# Mutational analysis of a nanobody designed against GrlR

The nanobody covers a mostly β-stranded surface of GrlR, a negative regulator from Enterobacterales. This surface combines a nonpolar patch of methionine, proline and valine with charged and polar side chains, including arginine, lysine, aspartate and histidine.

Target sequence: MKDGIYRVTFDSNQNDYGFGIVTVRNGSINGGDHTCYYQGVFVGDKVDLRVVTYNKNNTSVFGDLDKFNLDLSFREMPGGAVFDGCVSGRSDLKLKGSMHFLDDAV

Starting nanobody: QVQLQESGGGLVQPGGSLRLSCAASGDFNSADAVGWYRQAPGHQRELVAVKVIGNETFYTESVKGRFTISRDNARKMVYLQMNSLKPEDTAVYYCNAGTFSAWESSWDEGDYWGQGTQVTVSS

Residues are numbered sequentially along each chain, not by an antibody scheme, and all mutations are in the binder. Every structure here is a model, and every effect on binding is a prediction rather than a measurement. Each variant is built on and compared with the current lead, the best design up to that point.

## A33->L

A33, in CDR1, makes no consistent contact with the target. The leucine variant ranks far higher and becomes the current lead. L33 only grazes target R75 and V82. It may fill spare room at the interface, but such light contacts do not explain so large an effect.

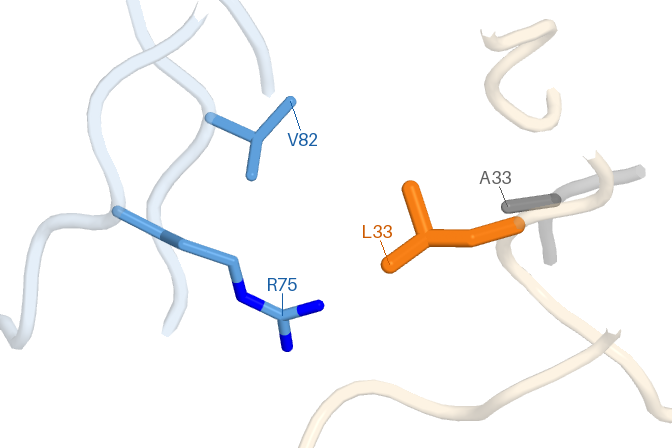
A33->L beside target R75 and V82, with the old side chain in gray, the new one in orange and target residues in blue. These views use one predicted model apiece and draw its polar contacts as dashes; some don't hold up in repeat predictions, and the text doesn't count them.

## W103->Y

W103, in CDR3, rests against target K94. Tyrosine is predicted to impair binding and is not retained. Y103 gives up the K94 contact and merely brushes target C86 and S91, so lost packing is a plausible cause.

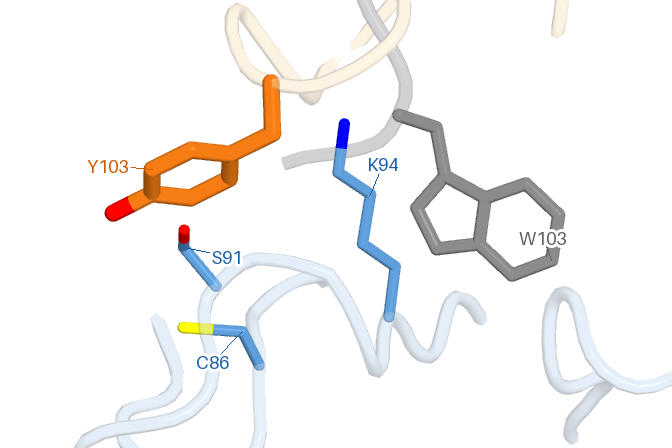
W103->Y with target C86, S91 and K94, the old binder superposed on the new pose.

## E56->I

E56, in CDR2, forms a salt bridge with target R7, hydrogen-bonds to H100 and lies against S98. Isoleucine is computed to be highly unfavorable and is discarded. The variant cannot be placed reliably on the target, possibly because a hydrocarbon side chain can replace neither polar interaction.

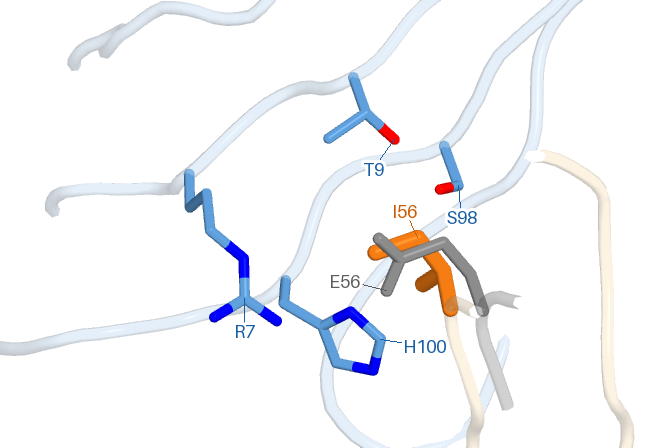
E56->I with target R7, T9, S98 and H100.

## F58->K

F58, in CDR2, sits among target M77, P78, G80, V82, S98 and H100. Lysine underperforms severely in silico, and phenylalanine stays. No dependable binding mode emerges. A flexible, charged chain is probably a poor substitute for a flat ring on this largely nonpolar patch.

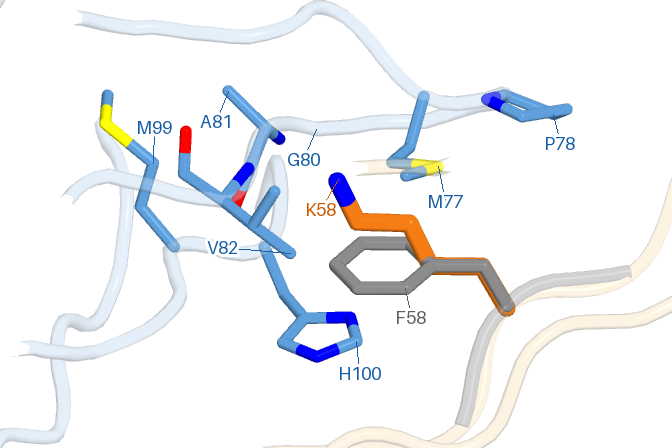
F58->K superposed on the earlier pose, with target residues including M77, P78, V82 and H100.

## I53->F

In the current lead, CDR2 residue I53 has no persistent target contact. Phenylalanine is predicted to be beneficial and is carried forward alongside L33. The ring reaches target D11 and K96, and this added surface appears to outweigh the loss of packing between binder E56 and target S98.

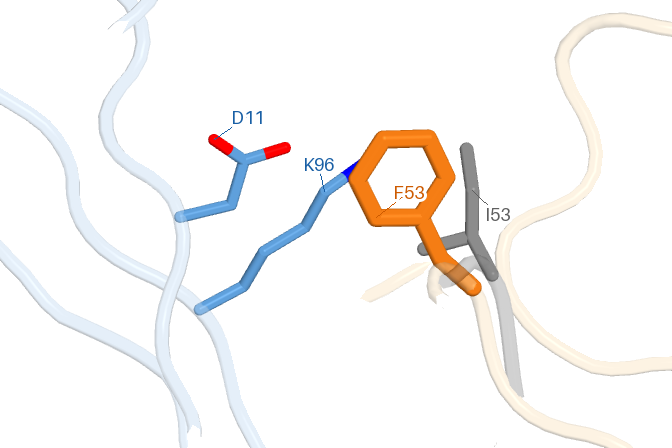
I53->F with target D11 and K96.

## F53->W, Y59->F and T99->V

F53 contacts target D11 and K96, while Y59 (CDR2) and T99 (CDR3) skim target P78 and R75, respectively. The triple variant ranks lower and is set aside. W53 keeps K96 but trades D11 for target G97, F59 still skims P78, and V99 has no stable contact. Losing D11 may matter, but the three effects cannot be separated.

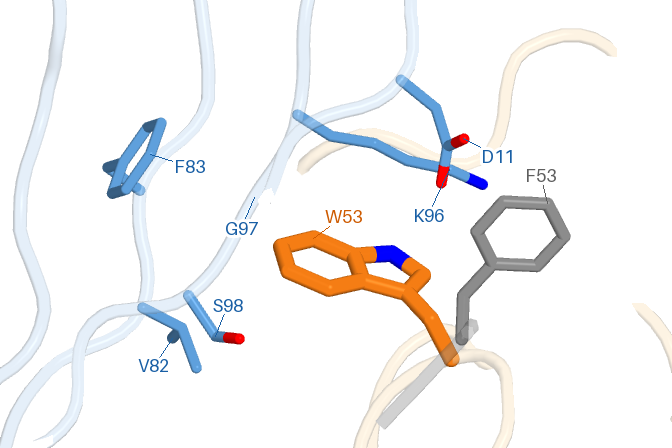
F53->W with target residues including D11, K96 and G97.

## S101->N

S101, in CDR3, makes a backbone hydrogen bond with target D84. Asparagine is predicted to be deleterious, leaving the current lead unchanged. The bond persists, and contacts even appear between binder W103 and target S91, and between binder W107 and target V82 and F83. These changes do not account for the decline.

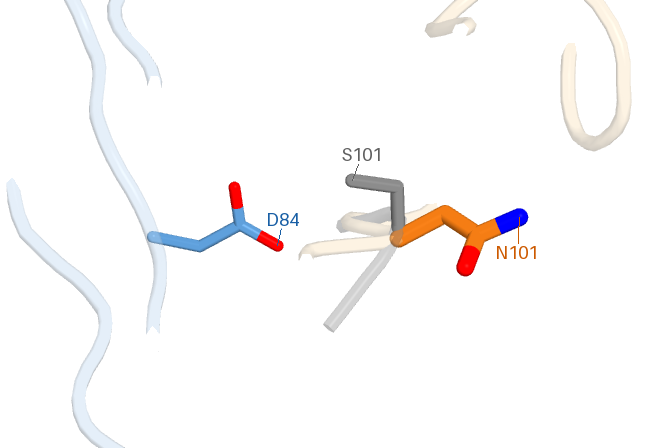
S101->N with target D84.

## F100->L

F100, in CDR3, lies across target V82, D84 and K96. The mutation is predicted to be neutral and is not adopted. Leucine loses V82 but holds the other two contacts, suggesting that a nonaromatic hydrophobic side chain can do most of the same work.

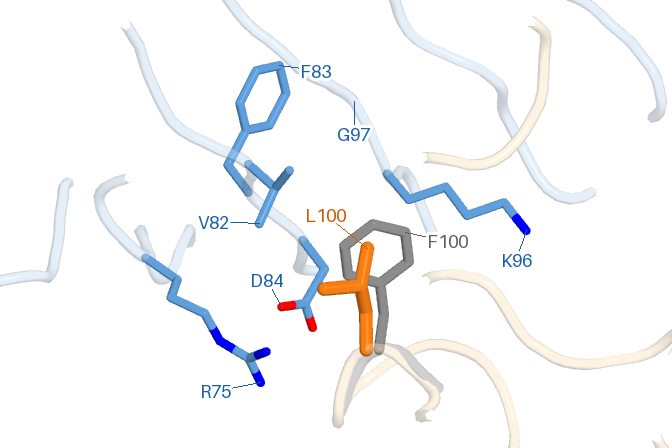
F100->L with target residues including V82, D84 and K96.

## E56->T

E56 pairs with target R7 and both hydrogen-bonds to and leans on H100. Threonine ranks far lower, so glutamate remains. T56 has only glancing contact with target S98 and H100. Although polar, it is apparently too short to reach R7.

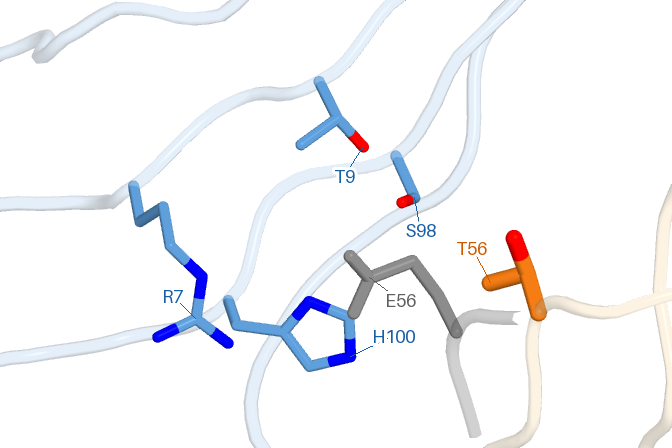
E56->T with target R7, T9, S98 and H100.

## G98->E, S101->P and W103->Y

Within CDR3, G98 has no regular target contact, S101 has its backbone bond with target D84, and W103 now spreads over target S12, N13, K94, L95 and K96. The combination outperforms the current lead in silico and replaces it.

E98 gains a salt bridge with target R75. P101 loses the D84 bond and keeps only faint contact, though proline may stiffen the loop. Y103 lies along target K94, L95 and K96 and hydrogen-bonds to the backbone of the first two. Binder V52 loses its contact with target V82. The new polar interactions plausibly help, but no single mutation can be credited. W103->Y alone ranks lower in an earlier background, so its effect may depend on context or be offset here.

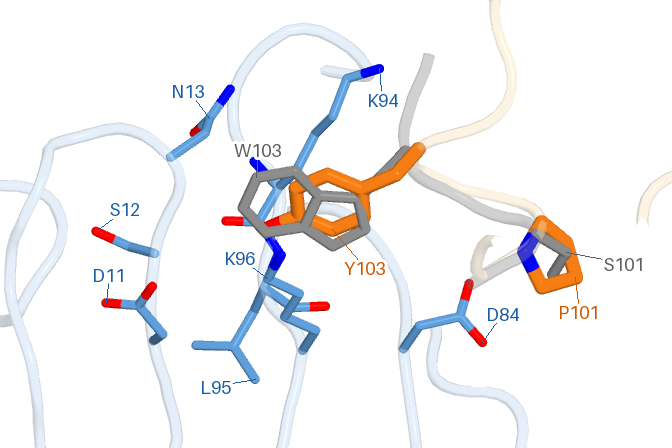
W103->Y and S101->P with target residues including D84, K94, L95 and K96.

## F58->L

F58 still covers target M77, P78, G80, V82, S98 and H100. Leucine is predicted to impair binding greatly and is rejected. It keeps M77 and H100 and picks up target G79 but loses the rest, while binder L47 gains contact with M77. Together with the lysine result, this suggests that the site needs the breadth of the ring as well as its hydrophobicity.

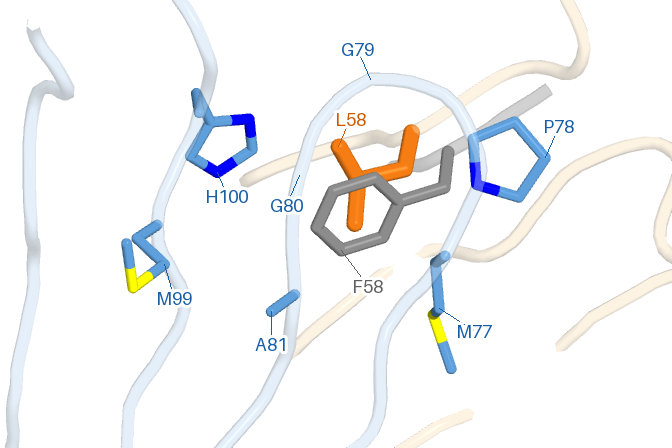
F58->L with target residues including M77, G79 and H100.

## V50->W

V50, in CDR2, abuts target M77. Tryptophan is computed to be strongly unfavorable, and valine is kept. W50 adds contacts with target S98 and H100 and a hydrogen bond to the P78 backbone, but the binder shifts. Binder F58 slips from target M77 and G80 toward G79, and binder T57 loses its backbone bond with H100. The bulky indole probably displaces interactions worth more than those it adds.

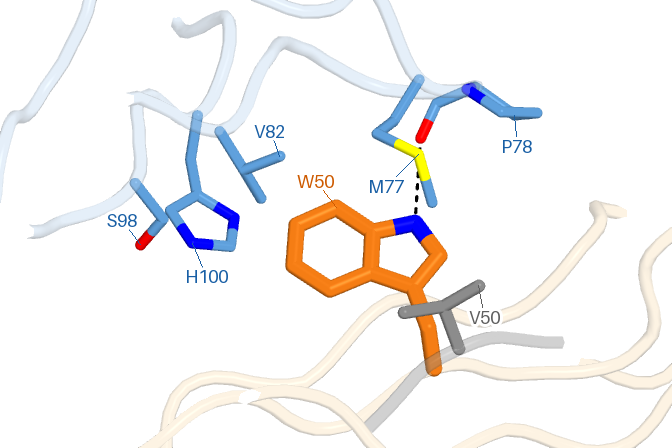
V50->W with target M77, P78, V82, S98 and H100.

## A102->E

A102, in CDR3, makes backbone hydrogen bonds with target D84 and K94 and nestles against D84 and G85. The glutamate variant underperforms in silico and is dropped. A salt bridge with K94 replaces those contacts, and binder V52 regains target V82. The close approach that alanine allows seems more valuable than the ion pair.

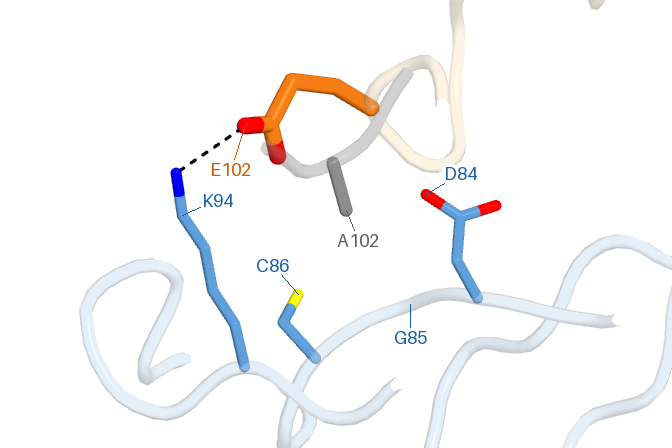
A102->E with target D84, G85, C86 and K94.

## L33->M, P101->K and Y103->W

L33 lightly contacts target R75 and V82, P101 grazes target D84, and Y103 engages target K94 through K96. The variant ranks about level with the current lead, which stands. M33 reaches target M77, K101 restores the backbone bond with D84, and W103 extends to target S12 and N13, keeping the hydrogen bond to L95 but not to K94. Binder V52 gains target V82, while binder V50 loses M77. Gains and losses may cancel.

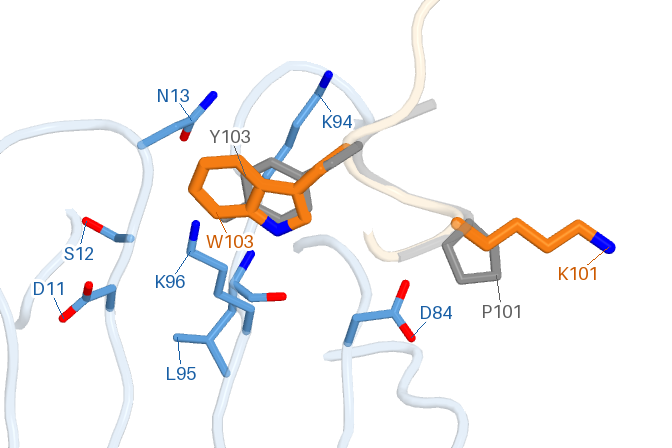
Y103->W and P101->K with target residues including S12, N13, D84, K94 and L95.

## E56->Q

E56 forms its salt bridge with target R7 and rests on H100. Glutamine is predicted to be neutral and is not carried forward. Q56 hydrogen-bonds to R7. Given the isoleucine and threonine results, a polar group that reaches this arginine appears to matter more than charge.

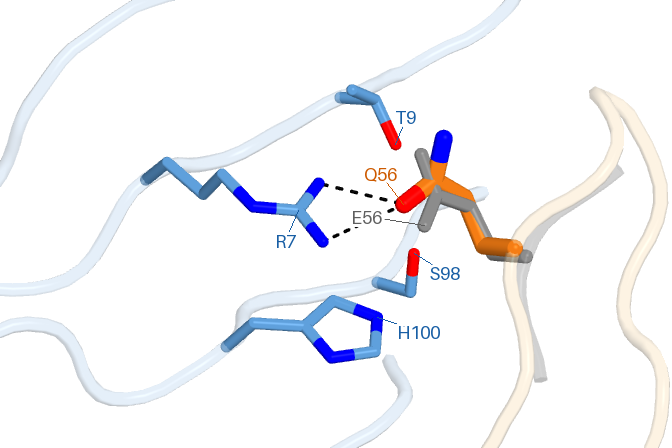
E56->Q with target R7, T9, S98 and H100.

## D32->E

D32, in CDR1, forms a salt bridge with target K96. The mutation is predicted to be highly deleterious, so aspartate is retained. E32 keeps the bridge and adds packing against K96, and binder Y37 gains a hydrogen bond to target R75. The contacts leave the drop unexplained, although the extra methylene could strain the local geometry.

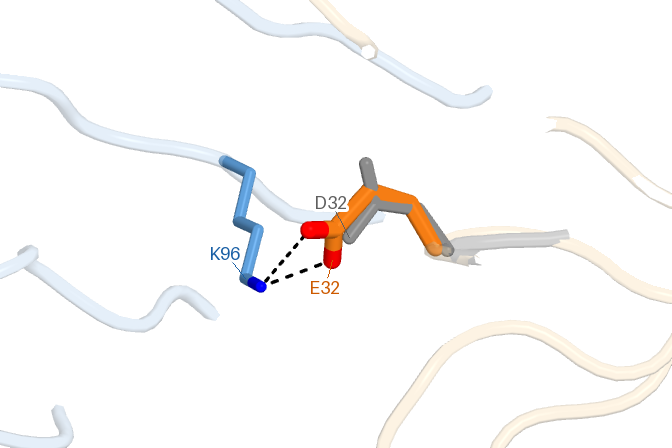
D32->E with target K96.

## Final design and predicted preferences of the site

The best design carries A33->L, I53->F, G98->E, S101->P and W103->Y. It ranks far higher than the starting nanobody, and its interface is modeled with confidence.

Final sequence: QVQLQESGGGLVQPGGSLRLSCAASGDFNSADLVGWYRQAPGHQRELVAVKVFGNETFYTESVKGRFTISRDNARKMVYLQMNSLKPEDTAVYYCNAETFPAYESSWDEGDYWGQGTQVTVSS

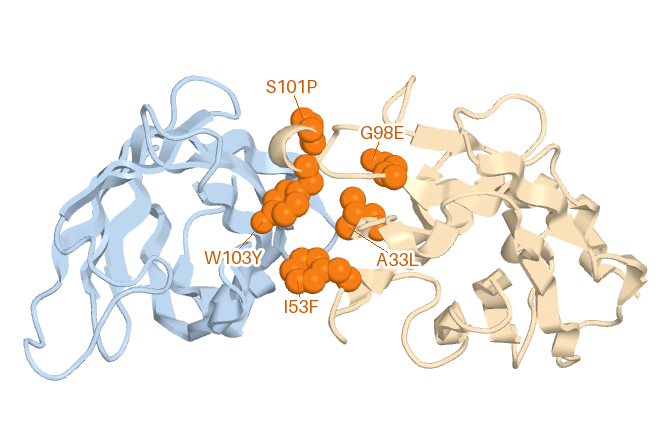
The final complex, with GrlR in pale blue, the binder in pale orange and the mutated side chains as orange spheres.

The predictions favor phenylalanine at binder position 58, spanning the patch around target M77, P78 and V82, with a compact valine at position 50. They also favor leucine over alanine at 33 and a phenylalanine at 53 that reaches target D11 and K96. Binder position 100 accepts either phenylalanine or leucine.

The target's basic residues are best met by polar partners of suitable length: aspartate at binder position 32 for K96, and glutamate or glutamine at 56 for R7. Alanine at 102 allows backbone bonding with target D84 and K94. Binder E98, paired with target R75, and Y103, bonded to the target backbone, are supported only as a set with P101.

The predictions disfavor lysine or leucine at 58, isoleucine or threonine at 56, tryptophan at 50, asparagine at 101, and glutamate at 32 or 102. Several of these add contacts yet rank lower, so on this surface the models appear to reward fit more than added contact.